The target is an ArsR family transcriptional regulator from Gammaproteobacteria.

Target sequence: MSFNQILTESIRLALLQALEQDPGYSHNENILQMILASVGHDVSADRVRTELRWLEEQGLLAITTVGELLIAKVTQRGVDVALGRSRIDGIGRARP

Starting nanobody, numbered sequentially along the chain: QVQLVESGGGSVQAGGSLRLSCAASGSTFNIILMGWYRQAPGKQRELVAAIARNGKAFYADFVKGRFTISRDNAKNTVYLQMNSLKPEDTAVYYCKAWASDSYDPLTIRTYWGQGTQVTVSS

In silico complex, binder last:
Amino acid sequence: MSFNQILTESIRLALLQALEQDPGYSHNENILQMILASVGHDVSADRVRTELRWLEEQGLLAITTVGELLIAKVTQRGVDVALGRSRIDGIGRARP
Amino acid sequence: QVQLVESGGGSVQAGGSLRLSCAASGSTFNIILMGWYRQAPGKQRELVAAIARNGKAFYADFVKGRFTISRDNAKNTVYLQMNSLKPEDTAVYYCKAWASDSYDPLTIRTYWGQGTQVTVSS
């Protein structure tokens, strides 16, 4: 597994975990970018959007738009991955 | 193992100001983000503002420049300066902290305060 793959998988897990921890299971893209930066993933807004769209394609979250901002809400499947109850290739390993 | 204590709530007339404070305490934590949510009777809890350690902040659209979030990293304290208050700002205001685990810095845990009441009379 390449370093870029490990990094990508860590970003995806961090996004799901941040959403799972929210009472509404939802954050806008700016909050998510701020969370990622705080844990060592200083990534562009375009990178956040790319990974959110990838996660949506997997059925782990849903994206809506309010004005210019993307809003992500984690699905039940996404919660299970964030908590380590399920695994999907391309996402880092959460401890159950 | 982070405890959050809010203060500064109360009653004020419309157009008035309040300053909320929230102090984080506890052992072995790294607070990455702090923020304020509010919940009016019969409504869902909603984000008001959040601020990172480096001072980068996000504000909900309904704030419209009336509120300012700030933090003192040395005291692990976040503030919400609330100006031009309106009756629709009446709510319980909750402090929230996102903290990384000392054992696993990529694991993020969230903590809530008990809330402080803000009442704005017309």
């Amino acid at each position: 597994m390449s370093f870029n793959q490990i990094l990508t998988e860590s970003i995806r897990l961090a996004l799901l975990q941040a959403l799972e921890q929210d009472p509404g299971y939802s954050h806008n893209e700016n909050i998510l970018q701020m969370i990622l930066a705080s844990v060592g993933h200083d990534v562009s807004a375009d990178r956040v959007r790319t990974e959110l769209r990838w996660l949506e394609e997997q059925g782990l979250l849903a994206i809506t738009t309010v004005g210019e901002l993307l809003i992500a809400k984690v699905t039940q499947r996404g919660v299970d991955v964030a908590l380590g109850r399920s695994r999907i290739d391309g996402i880092g390993r959460a401890r159950p | 193992q982070v405890q959050l204590v809010e203060s500064g709530g109360g009653s004020v007339q419309a157009g008035g100001s309040l300053r909320l404070s929230c102090a984080a305490s506890g052992s072995t934590f790294n607070i990455i983000l702090m923020g304020w949510y509010r919940q009016a009777p019969g409504k869902q809890r909603e984000l008001v503002a959040a601020i990172a350690r480096n001072g980068k902040a996000f504000y909900a659209d309904f704030v419209k420049g009336r509120f300012t979030i700030s933090r003192d990293n040395a005291k692990n304290t976040v503030y919400l300066q609330m100006n031009s208050l309106k009756p629709e700002d009446t709510a319980v205001y909750y402090c929230k902290a996102w903290a990384s685990d000392s054992y696993d810095p990529l694991t993020i845990r969230t903590y809530w305060g008990q809330g402080t009441q803000v009442t704005v009379s017309s």

All structures and binding outcomes described here come from computation, and none has been measured.

## Mutant 1: N30R/K56R

In the starting binder, N30 in CDR1 has no consistent target contact, and K56 in CDR2 lies against the target's helical residue M34. The pair of mutations is predicted to improve binding and is carried forward. R56 retains the M34 contact and also reaches target Q33, packing against it and forming a hydrogen bond, while R30 remains unengaged. Arginine's longer reach probably helps at 56, although neither mutation is tested alone.

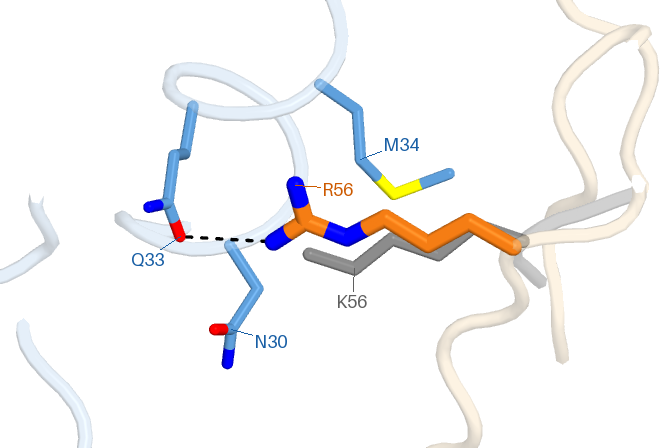
K56R beside target N30, Q33 and M34, with the old side chain gray, the new one orange and target residues blue. These views use one predicted model apiece and draw its polar contacts as dashes; only those that persist from model to model count as bonds in the text.

## Mutant 2: K96P/R109E

Both mutations fall in CDR3, where K96 forms a salt bridge with D22 in a target loop and R109 grazes target Q21. A large predicted loss follows, and the binder cannot be placed reliably. Proline cannot form the salt bridge and may distort the base of CDR3, while the charge reversal at 109 could add to the cost.

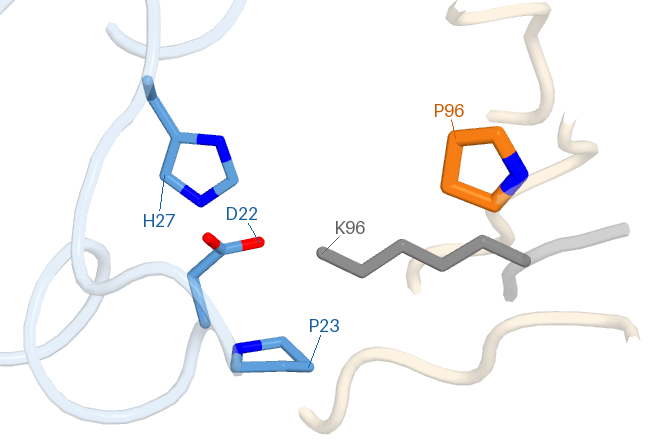
K96P with target D22, P23 and H27.

## Mutant 3: F58L/K96T/L106Y

Binder F58 in CDR2 rests on target N28, N30 and L69, K96 pairs with target D22, and L106 in CDR3 contacts target V39. The combination is predicted to impair binding. No dependable pose emerges, so the new contacts are unknown. Removing an aromatic ring and a positive charge together is a plausible cause, and the tyrosine's effect cannot be separated.

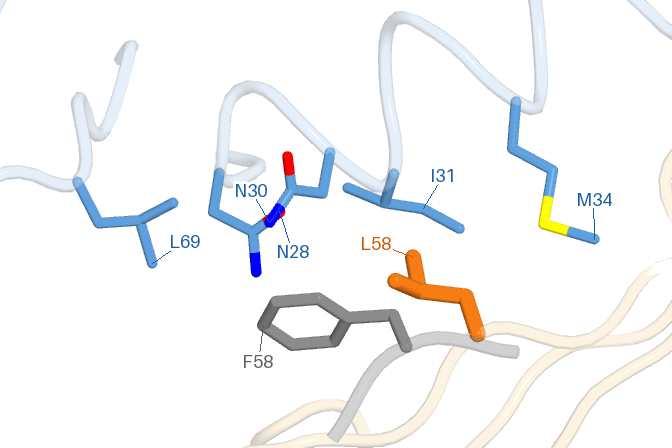
F58L among target N28, N30, I31, M34 and L69.

## Mutant 4: I108L/T110S

In CDR3, I108 packs against target V39 and hydrogen-bonds through its backbone to target Q21, while T110 lightly touches target Q21 and P23. These mutations are predicted to impair binding severely, leaving the pose uncertain. Each removes a branch near the backbone, which might loosen the loop in this design, but the contacts do not explain so large an effect.

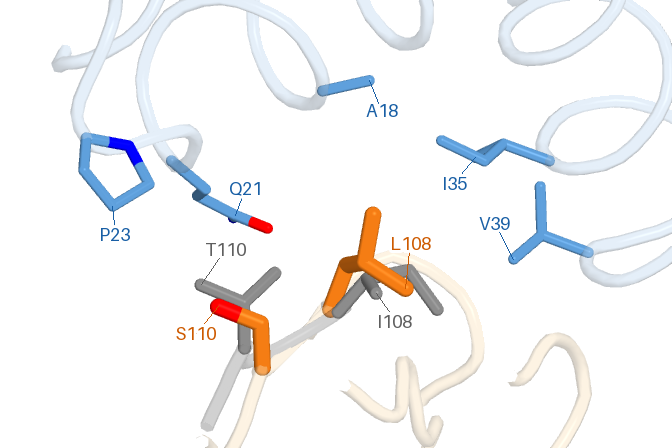
I108L and T110S with target A18, Q21, P23, I35 and V39.

## Mutant 5: A52V/R56V/W98V

In CDR2, A52 brushes target M34, and R56 engages target Q33 and M34. W98 in CDR3 lies against target H27 and I35. Placing valine at all three sites gives a large predicted loss, with no reliable binding geometry. Valine offers neither tryptophan's broad surface nor arginine's reach, so reduced packing is a possible explanation.

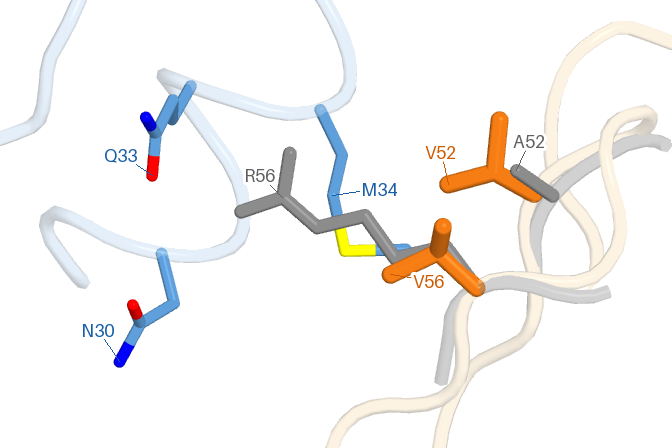
R56V and A52V, laid onto the earlier design's pose, with target N30, Q33 and M34.

## Mutant 6: I51W/L106H

Binder I51 in CDR2 makes only marginal contact with target M34, and L106 packs against target V39. The result is a predicted loss. W51 gains no further contact despite its bulk, and H106 only skims target Q17, Q21 and V39. Weaker packing at 106 may contribute, as may difficulty fitting tryptophan into the nanobody.

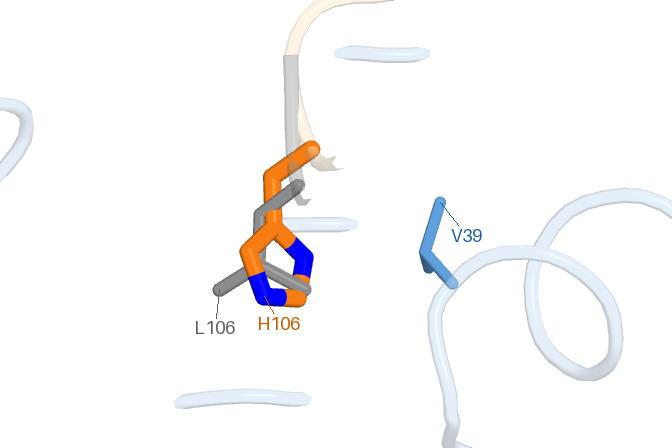
L106H next to target V39.

## Mutant 7: R56I/K96W

These mutations replace R56, which hydrogen-bonds to target Q33 and lies against M34, and K96, the partner of target D22. The mutant is predicted to impair binding greatly and has no well-defined pose. Neither replacement can reproduce the original polar interaction. Every mutant that changes K96 has so far fared poorly, suggesting that lysine suits this site, though other mutations always accompany the change.

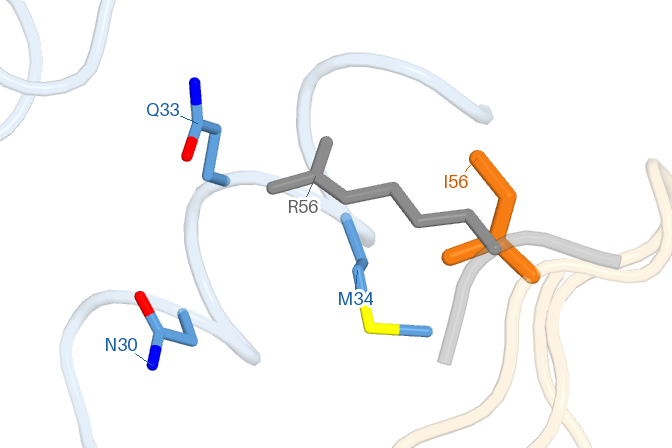
R56I with target N30, Q33 and M34.

## Mutant 8: F58R/K96S

In the best design so far, F58 contacts target N28, N30 and L69, and K96 bridges to target D22. Changing both produces a large predicted loss and an unresolved pose. Serine is short and uncharged, and arginine brings a flexible, charged chain to a site that held a rigid ring. Either could be responsible.

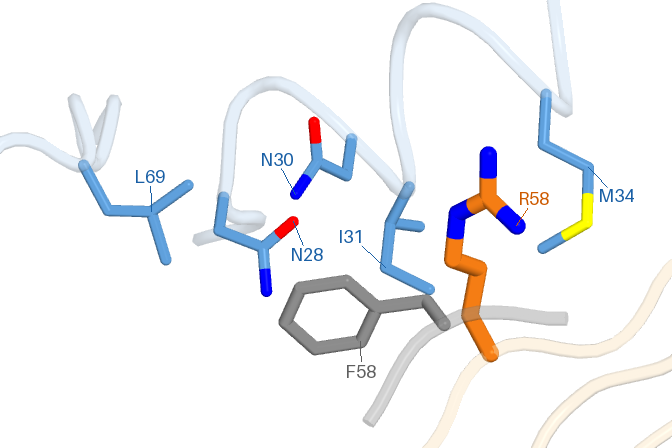
F58R among target N28, N30, I31, M34 and L69.

## Mutant 9: L106F/R109L

Within CDR3, L106 sits against target V39, and R109 has a glancing contact with target Q21. This pair is predicted to impair binding. F106 packs on target H41 instead of V39, and L109 has no persistent contact. Elsewhere, binder T110 settles against target Q21, but binder W98 loses target H27. The rearranged loop may give up more than it gains.

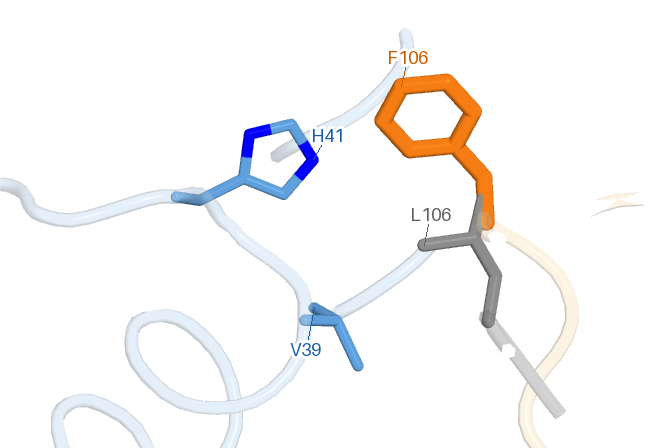
L106F with target V39 and H41.

## Mutant 10: I32G/A57T

Binder I32 in CDR1 packs against the target's helical residue S38, while A57 in CDR2 has no stable contact. The outcome is a large predicted gain, and this mutant becomes the best design so far.

G32 only grazes S38, T57 lightly touches target M34, and the binder shifts position. Binder L33 now packs against target I35, and framework Y37 hydrogen-bonds to target D22 and rests on P23. The K96 salt bridge disappears, as does the packing of R56 on target Q33 and of F58 on target N30. Removing the isoleucine side chain may let the binder seat more favorably, although a contribution from T57 cannot be excluded.

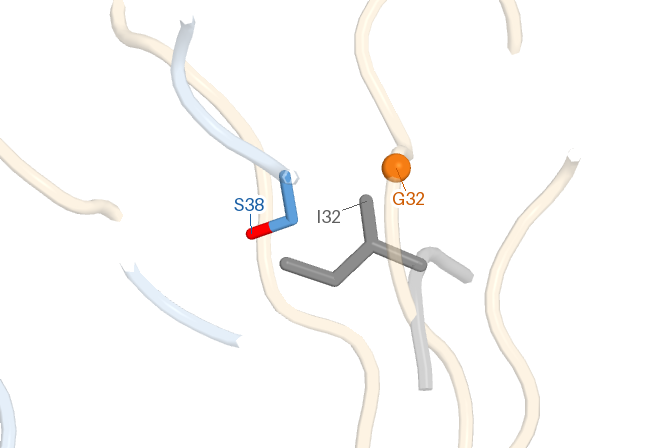
I32G beside target S38.

## Mutant 11: G32A/L33G

In CDR1, G32 is in faint contact with target S38, and L33 lies against target M34 and I35. The mutations are predicted to impair binding sharply, and no trustworthy pose is found. Glycine at 33 removes the side chain covering a hydrophobic patch on the target helix, which is the likelier cause. The added methyl group at 32 might also interfere.

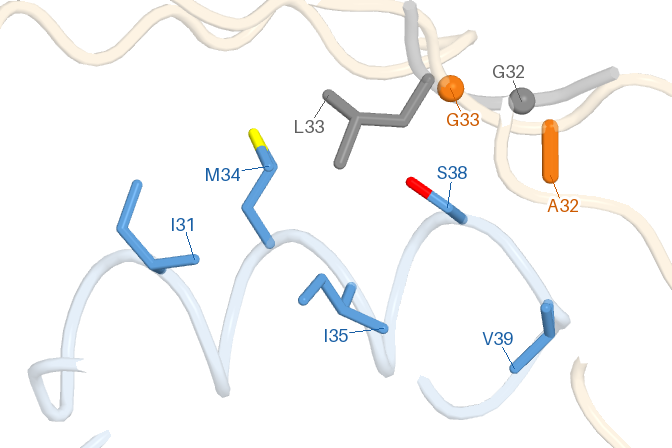
L33G and G32A with target I31, M34, I35, S38 and V39.

## Mutant 12: R56Q/S100W

Binder R56 hydrogen-bonds to target Q33 and contacts M34, while S100 in CDR3 sits against target V39. Together the mutations bring a large predicted loss. Q56 keeps M34 but lacks the hydrogen bond, and W100 still contacts V39. These modest contact changes do not account for the size of the loss, though the rigid tryptophan may fit CDR3 poorly.

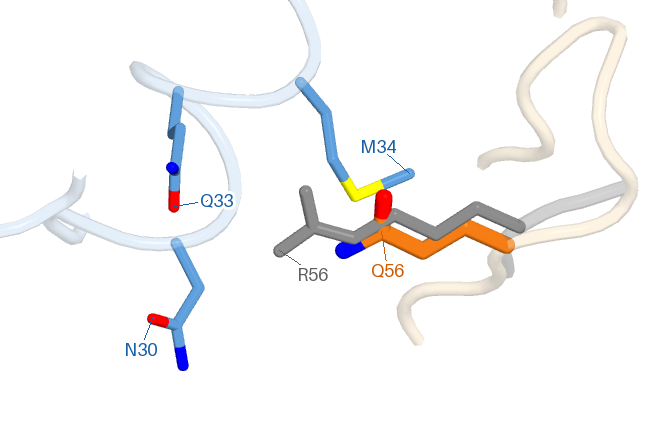
R56Q with target N30, Q33 and M34.

## Mutant 13: R56S/T110S

Serine replaces both R56, which engages target Q33 and M34, and T110, which packs against target Q21. Predicted binding is essentially unchanged, and the mutations are not retained. S56 loses Q33 and scarcely reaches M34, whereas S110 adds a hydrogen bond to Q21. The effects may cancel, or both may be small. The Q33 bond thus appears dispensable, casting more suspicion on W100 in mutant 12.

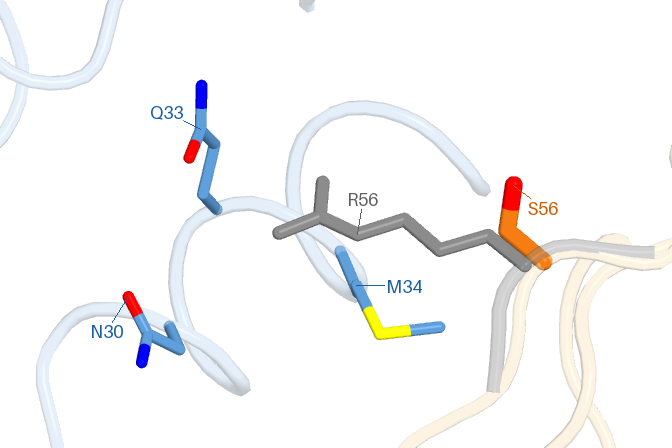
R56S with target N30, Q33 and M34.

## Mutant 14: L33F/F58W

Binder L33 covers target M34 and I35, and F58 now lies against target I31 and M34. Enlarging both is predicted to impair binding substantially. F33 adds target I31 to its contacts, W58 touches target N28 and I31 but leaves M34, and binder I108 loses its packing against target Q21. The larger rings may crowd the same helical surface and disturb the fit of CDR3.

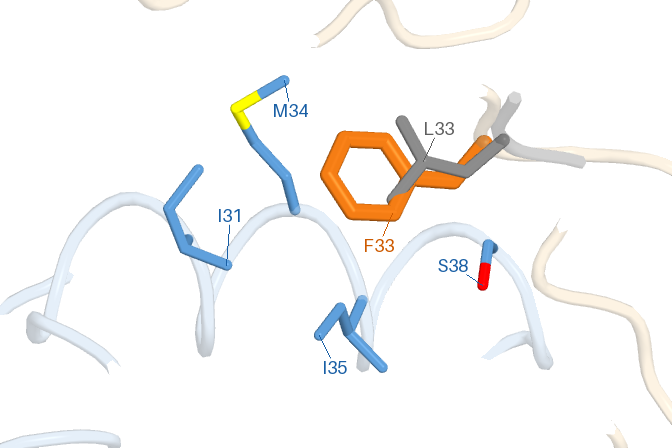
L33F with target I31, M34, I35 and S38.

## Mutant 15: S100R/L106Y/T110S

These CDR3 residues contact separate target positions: S100 meets V39, L106 now meets S10, and T110 meets Q21. The triple mutant is predicted to improve binding and is carried forward. R100 keeps V39, Y106 lies against G40 and H41 in a target loop, and S110 hydrogen-bonds to Q21.

Tyrosine's flat ring may suit that loop, and serine's hydroxyl complements the glutamine amide. No mutation can take sole credit. L106Y and T110S also appeared in mutants with predicted losses, so their value may depend on the pose and accompanying changes.

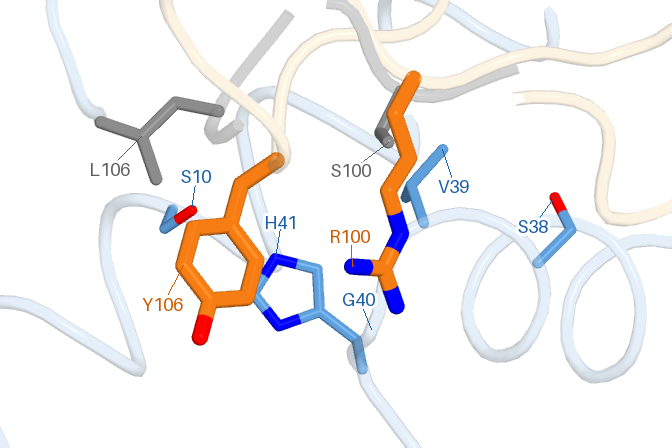
L106Y and S100R with target S10, S38, V39, G40 and H41.

## Mutant 16: Y106N/T107R/R109S

In CDR3, Y106 rests on target G40 and H41, T107 skims target Q17 and V39, and R109 brushes target Q21. The mutations yield no clear predicted gain or loss and are not kept.

N106 hydrogen-bonds to target S10 and the backbone of target R93, and through its own backbone to target Q17. R107 packs against target A94, and both it and binder D104 hydrogen-bond to the backbone of target R95. S109 has no lasting contact. The new bonds may merely offset the lost tyrosine packing and the cost of ordering the target's C-terminal end.

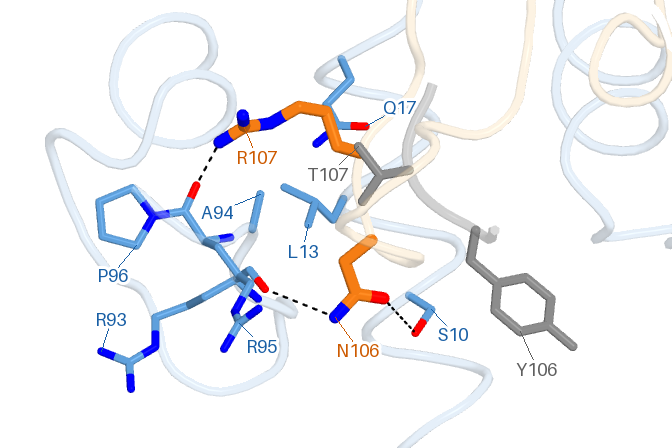
Y106N and T107R, with the old binder laid onto the new pose, beside target S10, L13, Q17, R93, A94, R95 and P96.

## Mutant 17: P105S/I108L

Binder P105 only grazes target V39. I108 nestles among target A14, Q17, A18, Q21 and V39, with backbone hydrogen bonds to Q17 and Q21. Predicted binding stays about level, so the best design so far stands. S105 remains peripheral, and L108 preserves the backbone bonds while exchanging target A14 for I35. Either aliphatic side chain appears to fit here, although I108L accompanied a large predicted loss before the pose shifted.

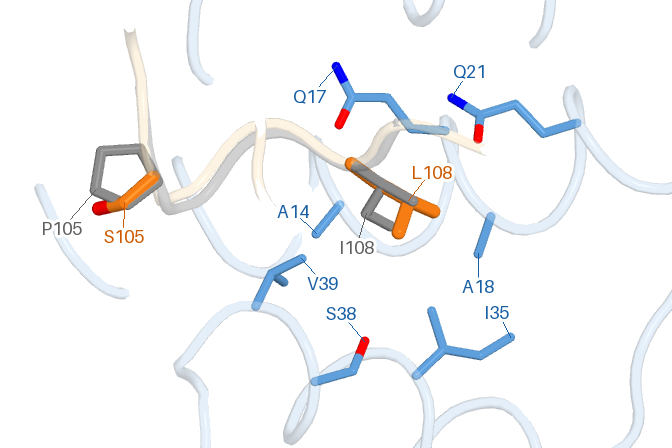
I108L and P105S with target A14, Q17, A18, Q21, I35, S38 and V39.

## Mutant 18: R56K/F58Y

In CDR2, R56 bonds to target Q33 and contacts M34, while F58 lies against target N28, I31 and M34. The pair has little net effect on predicted binding and is not adopted. K56 keeps only M34. Y58 retains I31 and M34 and hydrogen-bonds to N28 in a target strand, possibly compensating for the lost Q33 bond.

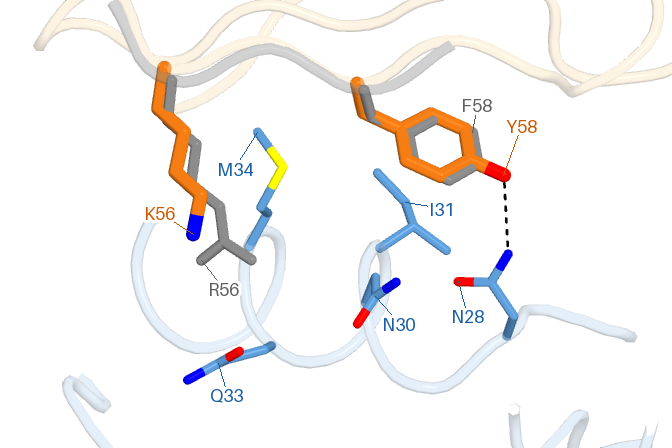
F58Y and R56K with target N28, N30, I31, Q33 and M34.

## The resulting design

The best design overall is mutant 15, which carries N30R/I32G/K56R/A57T/S100R/L106Y/T110S. It shows a large predicted gain over the starting nanobody, and its interface is modelled with confidence.

Final sequence: QVQLVESGGGSVQAGGSLRLSCAASGSTFRIGLMGWYRQAPGKQRELVAAIARNGRTFYADFVKGRFTISRDNAKNTVYLQMNSLKPEDTAVYYCKAWARDSYDPYTIRSYWGQGTQVTVSS

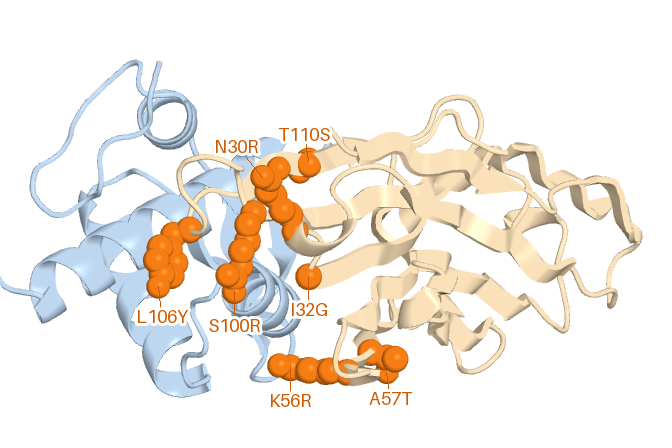
The final complex, with the target pale blue, the binder pale orange and side chains that differ from the start as orange spheres.

## What the target favors

The predictions favor hydrophobic coverage of the target helix bearing I31, M34 and I35, supplied by binder L33, L47, F58 and W98. Leucine suits position 33, and phenylalanine or tyrosine suits 58. Glycine at 32, introduced with T57, accompanies the large predicted gain and may give the binder room near target S38.

On the target helix spanning A14 to Q21, the models favor isoleucine or leucine at binder 108, with its backbone bonded to Q17 and Q21, and a small hydroxyl side chain at 110. Binder R100 and Y106 cover target V39 to H41, though a polar alternative at 106 and 107 performs comparably. The target loop from D22 to G24 meets framework residues Y37, Q44, R45 and W112.

Lysine appears worth keeping at binder 96, where it ends up bonded to the backbone of target Q21, even though its salt bridge proves dispensable. Arginine at 56 suits target Q33 and M34, but lysine and serine are tolerated in the combinations tried.

The predictions argue against stripping the side chain at 33, enlarging 33 and 58 together, and combinations that remove the ring at 58 or put tryptophan at 51 or 100. Extra hydrogen bonds do not guarantee a predicted gain. Because every mutant changes several residues, these preferences remain inferences about individual positions.